Side-chain swaps in a minibinder against a trypanosomatid autophagy-related protein

A lysine on an exposed strand marks the binding site on the target, an autophagy-related protein from Trypanosomatidae. Computation, rather than measurement, supplied every structure and every verdict on whether binding rose, fell or held steady.

Target sequence: MSAYHSSNPVEARRAECARLQAKYPGHVAVVVEAAEKAGSKVHFLALPRDATVAELEAAVRQALGTSAKKVTLAIEGSTPAVTATVGDIADACKRDDGFLYVSVRTEQAMGGIAGLCFASDSGGI

Starting binder sequence: SNALFIRLESPSVPVEMSFARSNGRFRLKEVEGPPSDANRRFARRMRRRMRGGAKTAEEAADIVERVLEEILAEDGLDEAGEARLTVEREIN

Folding the sequences together gives this model.
Amino acid sequence: MSAYHSSNPVEARRAECARLQAKYPGHVAVVVEAAEKAGSKVHFLALPRDATVAELEAAVRQALGTSAKKVTLAIEGSTPAVTATVGDIADACKRDDGFLYVSVRTEQAMGGIAGLCFASDSGGI
Amino acid sequence: SNALFIRLESPSVPVEMSFARSNGRFRLKEVEGPPSDANRRFARRMRRRMRGGAKTAEEAADIVERVLEEILAEDGLDEAGEARLTVEREIN
């Protein structure tokens, strides 16, 4: 669930998307949100249509300032294929305001469950 | 191509900020908004807190939020849930 989508009427979201598209011709307008964090910040990215998923991930890391070793992107509840371009993803998944919504989950510090055979303390470092 | 803009949608401190990239860091370039005592104090403090620059857009946005909270507290104001930061990056 997107906080930006929920907290802003569609007219405002469409106006913001149009502003970004006019400012950055040939770019895809993206809303980036941390899946685990509610906040008052809205992160917009403008990426070229031919940007790869790898480039999208790099942009997301810088936008969120994360030091996490692993991030997982979700678009419409699914993780995009690494070979897809942002333009193709947006054509399939942009919402009624024109934005592509990207939800981000980062690897957290290790926490254990007191139980045998739980070796899920990740070495994703 | 690495432009960073932050718009502070605050009833008391409505300002827009632009940042320039220098030595791998974002540095505050300009703070625009209607003249007011709160906006002037905000801008002055932002210039001070951003002297060393920010490594990431999130770090810059965090500084904006902290300065906003300080200015609101000094004026005895509470904007819980009303202020919003719009952080905008162009990627090329």

In the starting complex, that lysine, Lys41, faced acidic side chains on the second helix of the 92-residue binder. The binder's fourth strand ran alongside target residues Ser40 to Ala46, joined to them by backbone hydrogen bonds.

(1) E88M, in the binder's fourth strand, was predicted to impair binding severely. Glu88 had formed salt bridges with target Arg19 and Lys23, hydrogen-bonded to Tyr24 and rested against Leu20, despite the like charge of nearby Glu16. The methionine candidate could not be placed reliably, suggesting that nonpolar contact alone could not replace the carboxylate's interactions.

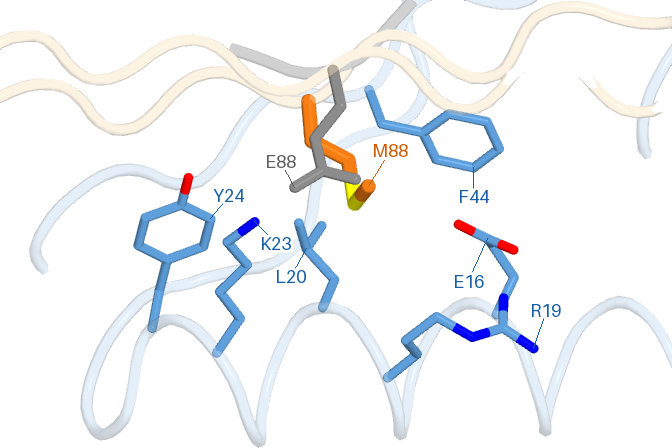
E88M, with the old side chain in gray, the new one in orange, and target Glu16, Arg19, Leu20, Lys23, Tyr24 and Phe44 in blue. Throughout, dashed lines are the polar contacts of just the one model drawn; the text follows the consensus of the predictions, so the two can differ.

(2) V87E, one position earlier, scored far below the starting design. Val87 had paired its backbone with target Val42 and Phe44 and leaned on His43. No dependable complex emerged with glutamate, which favors strands less than valine and may have been costly to shield from water.

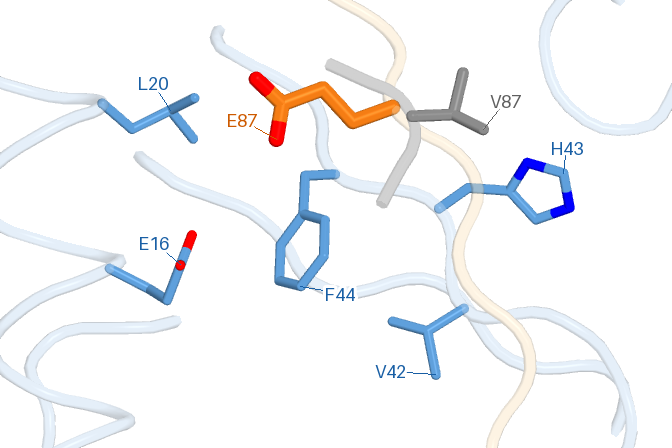
V87E, shown with target Glu16, Leu20, Val42, His43 and Phe44.

(3) E65K, in the second helix, came out behind in the prediction. Glu65 had made a salt bridge with target Lys41 and a hydrogen bond with Ser40. Lysine presumably turned attraction into repulsion, although this candidate's position on the target was uncertain.

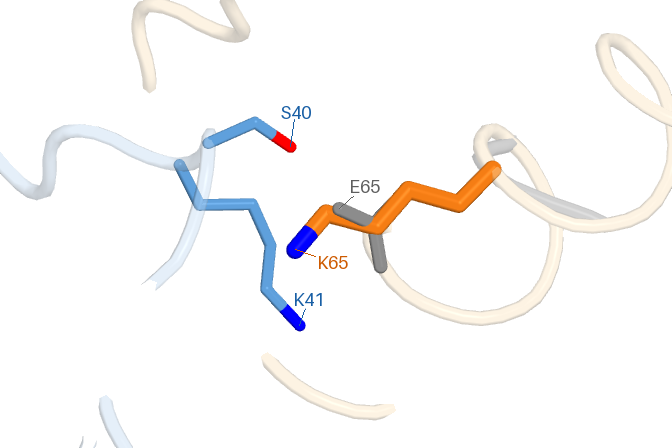
E65K laid onto the earlier design's pose, beside target Ser40 and Lys41.

(4) N92W, at the binder's C-terminus, was predicted to be neutral. The asparagine's hydrogen bond to target His27 disappeared, the tryptophan only grazed Pro48, and binder Arg84 lost contact with target Val42. The lost interactions apparently mattered little, and the swap was not kept.

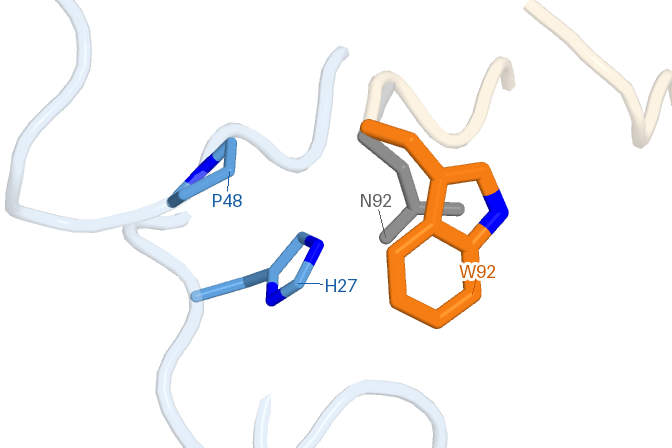
N92W, shown with target His27 and Pro48.

(5) E65N made the binder much less likely to bind, by the model. Asparagine is shorter than glutamate and lacks the charge to pair with target Lys41, and no reliable pose was found. Both swaps here pointed to a need for the acid, but the contacts did not explain why a neutral residue fared worse than a reversed charge.

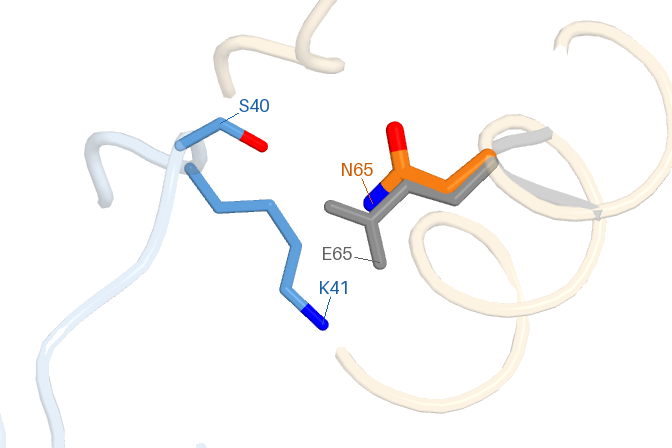
E65N superimposed on the earlier design's pose, with target Ser40 and Lys41.

(6) A83S, in the loop before the fourth strand, was predicted to be strongly deleterious. Ala83 had only brushed target Ser40, yet the serine candidate had no well-defined placement. So marginal a contact did not account for the loss.

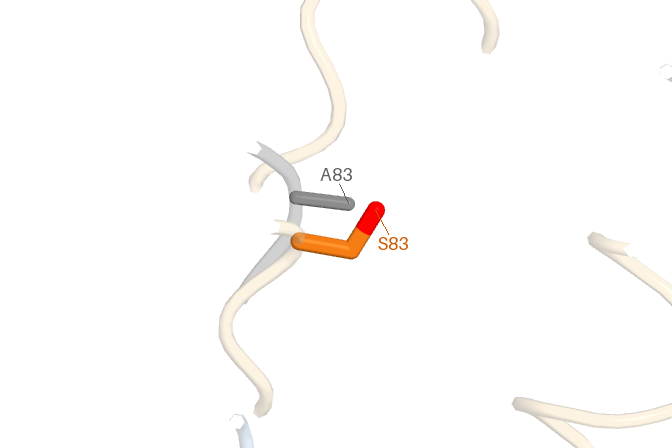
A83S, with no target residue near enough to be drawn.

(7) E88L came out far behind the starting design in the prediction. Leucine could offer neither salt bridges to target Arg19 and Lys23 nor a hydrogen bond to Tyr24, and the binding mode was left unresolved. As with methionine, a hydrophobic side chain seemed a poor match for this partly charged patch.

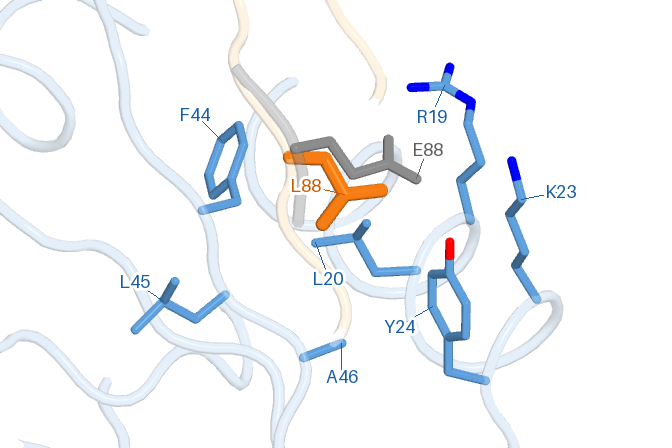
E88L among target residues including Arg19, Leu20, Lys23, Tyr24 and Phe44.

(8) L85P, early in the fourth strand, was predicted to impair binding greatly. Leu85 had made backbone hydrogen bonds with target Ser40 and Val42 while lying against Lys41. Proline has no amide hydrogen and distorts strands, a likely reason why no convincing complex formed.

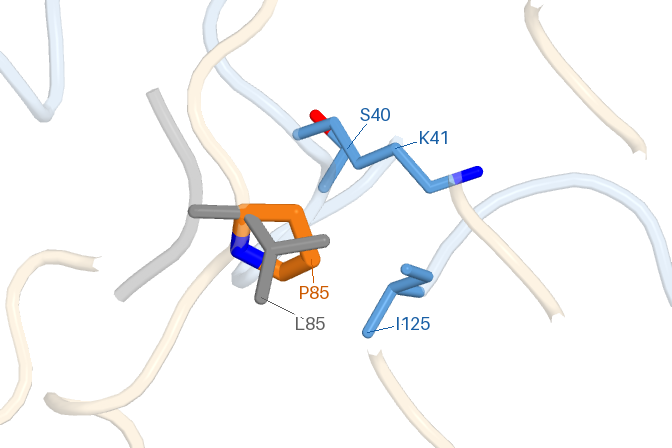
L85P, shown with target Ser40, Lys41 and Ile125.

(9) F26W, in the third strand, was predicted to improve binding. Neither the old ring nor the new one touched the target consistently, so direct contacts did not explain the gain, though the larger ring may have altered packing within the binder. This candidate became the best design so far, and Trp26 was carried forward.

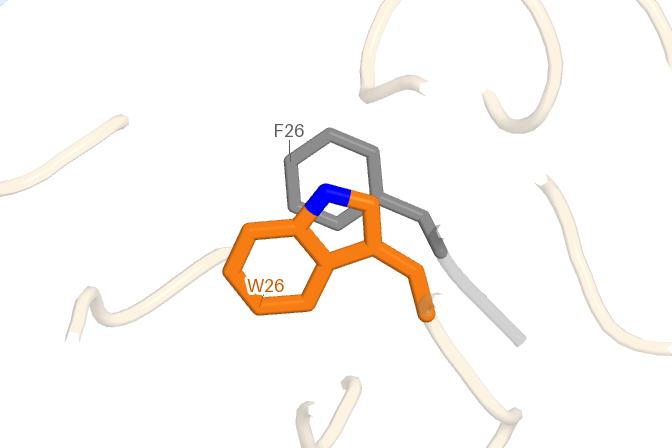
F26W, with no target residue close enough to appear.

(10) E58L, in the second helix, scored far below the best design so far. In that design Glu58 simply rested against target Leu64, although in the starting complex it had also made a salt bridge with Lys41 and a hydrogen bond with His43. Leucine gave no trustworthy pose, perhaps because it ruled out those polar interactions.

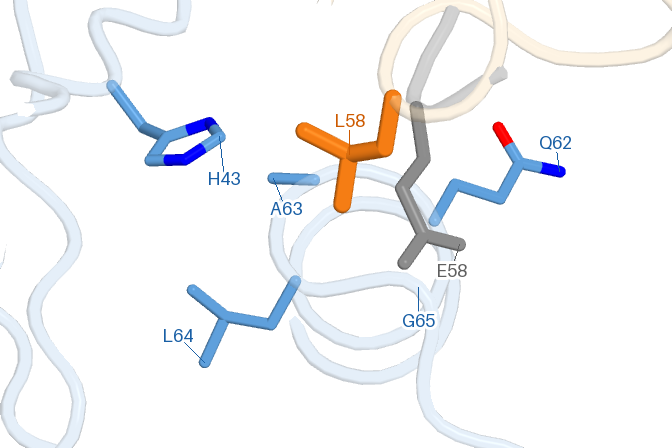
E58L laid onto the earlier design's pose, with target His43 and Gln62 to Gly65.

(11) E58F was predicted to be deleterious. Phenylalanine kept the contact with target Leu64, lay against His43 and Ala63, and made a backbone hydrogen bond with Ala63, which binder Thr56 also engaged. The added contacts may have softened the loss relative to leucine, but apparently did not make up for the missing carboxylate.

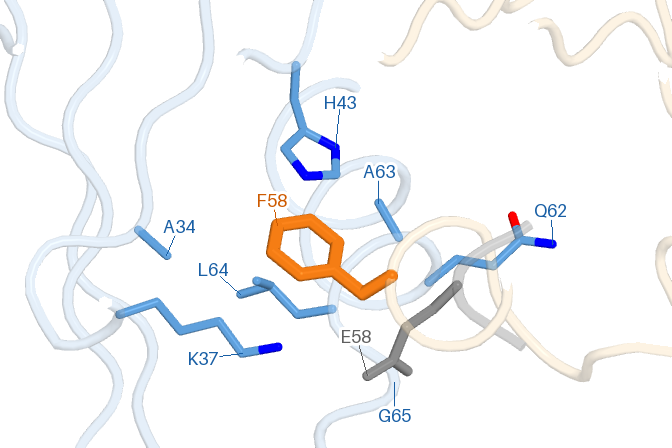
E58F among target residues including His43, Ala63 and Leu64.

(12) L85S left the binder far less likely to bind, by the model. Unlike proline, serine could in principle keep the backbone bonds to target Ser40 and Val42, yet this candidate also lacked a reliable placement. Leucine's side chain therefore probably mattered too, through its contact with target Lys41 or by steadying the strand.

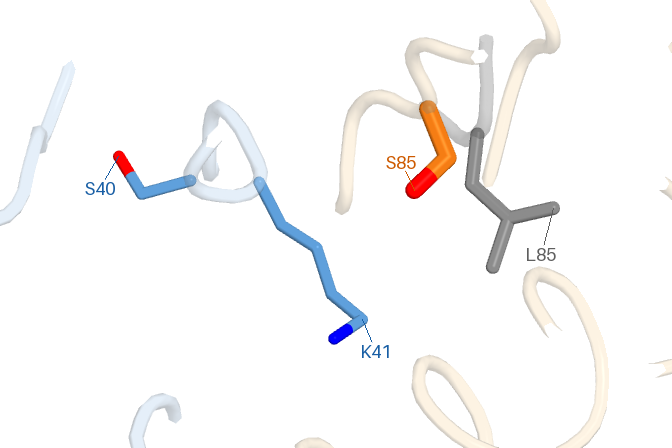
L85S, shown with target Ser40 and Lys41.

(13) E90V, in the fourth strand, came out ahead in the prediction. Glutamate had touched target Tyr24, whereas valine met both Tyr24 and Ala46, and binder Thr86 gained contact with target Val42. A compact, strand-favoring side chain plausibly suited this ring and methyl group. F26W/E90V became the best design so far.

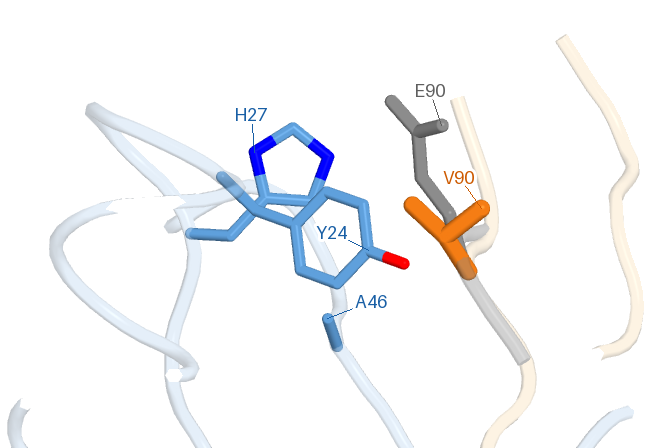
E90V, shown with target Tyr24, His27 and Ala46.

(14) A61W, in the second helix, was predicted to impair binding sharply. Ala61 had sat against target Lys41, and tryptophan reached His43 as well. However, binder Glu58 and Asp62 lost their salt bridges to Lys41, and Glu58 lost its hydrogen bond to His43. The bulky ring appeared to crowd out this polar network.

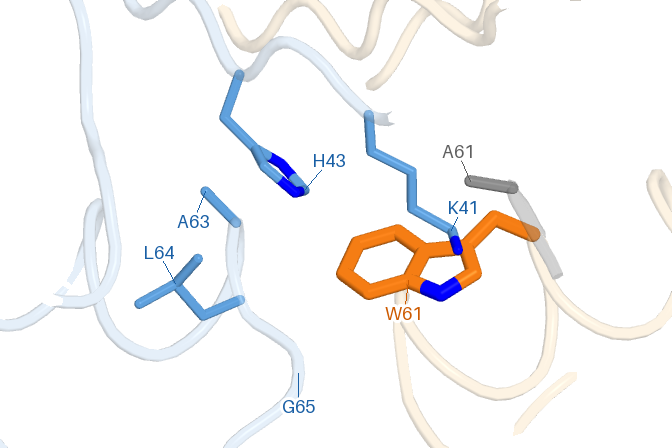
A61W, shown with target Lys41, His43 and Ala63 to Gly65.

(15) V90I scored below the best design so far. Isoleucine retained the contact with target Tyr24 but lost the one with Ala46. Since both side chains are branched and nonpolar, the preference for valine probably reflected size and fit.

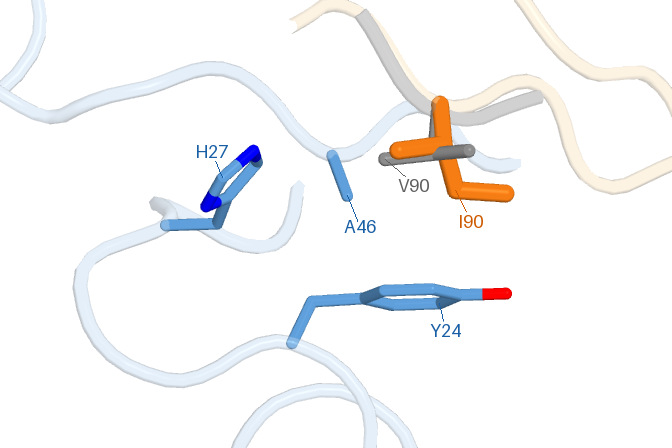
V90I, shown with target Tyr24, His27 and Ala46.

(16) R89L, in the fourth strand, was predicted to be strongly beneficial. Leucine preserved the backbone pairing with target Phe44 and Ala46 and the contacts with Leu45 and Gln62, giving up arginine's hydrogen bond to Gln62 but reaching Ala63. Target Gln62 now hydrogen-bonded to binder Trp26 and the Ala57 backbone and touched Thr56, while binder Thr86 lost contact with target Val42. The shorter, uncharged side chain may have let the target helix settle closer. F26W/R89L/E90V became the best design so far.

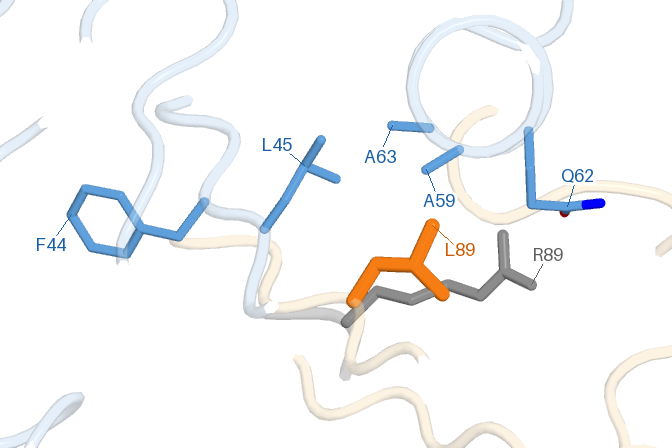
R89L, shown with target Phe44, Leu45, Ala59, Gln62 and Ala63.

(17) D78T, in a binder loop, scored about level with the best design so far. Neither aspartate nor threonine made lasting contact with the target, consistent with a position outside the interface. The swap was not retained.

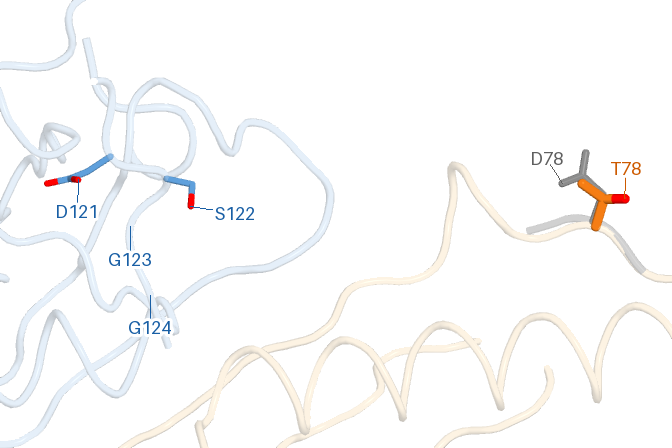
D78T, shown with target Asp121 to Gly124.

The best design overall carried F26W/R89L/E90V. It came out far ahead of the start in the prediction, and its interface was modelled with confidence.

Final binder sequence: SNALFIRLESPSVPVEMSFARSNGRWRLKEVEGPPSDANRRFARRMRRRMRGGAKTAEEAADIVERVLEEILAEDGLDEAGEARLTVELVIN

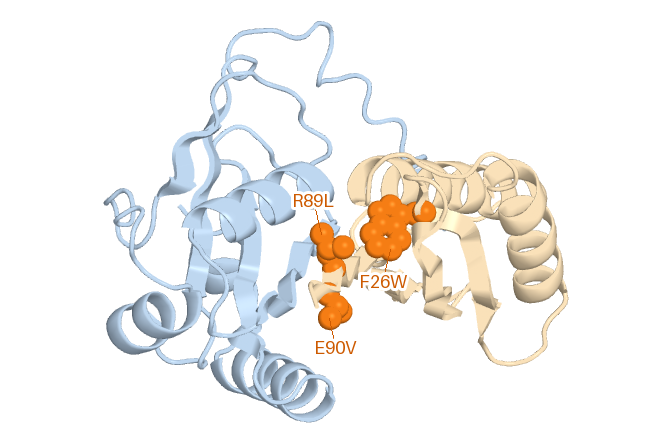
The whole final complex, with the target in pale blue, the binder in pale orange and the side chains that differ from the start as orange spheres.

Taken together, the predictions favored a binder that extended the target's sheet through the backbones of Leu85, Val87, Leu89 and Ile91. Along that binder strand, they preferred nonpolar side chains at 85 and 87, glutamate at 88 facing target Arg19, Lys23 and Tyr24, leucine at 89 against target Leu45 and Ala63, and valine at 90 against target Tyr24 and Ala46. Around target Lys41, they favored keeping the binder's acidic cluster of Glu58, Asp62 and Glu65, with a small residue at 61, although Asp62 itself was never varied. Tryptophan was preferred at binder position 26, where it ultimately reached target Gln62. The changes to avoid, by the model, were removing the acid at 58, 65 or 88, adding bulk at 61 or 90, and introducing serine at 83, proline or serine at 85, or glutamate at 87.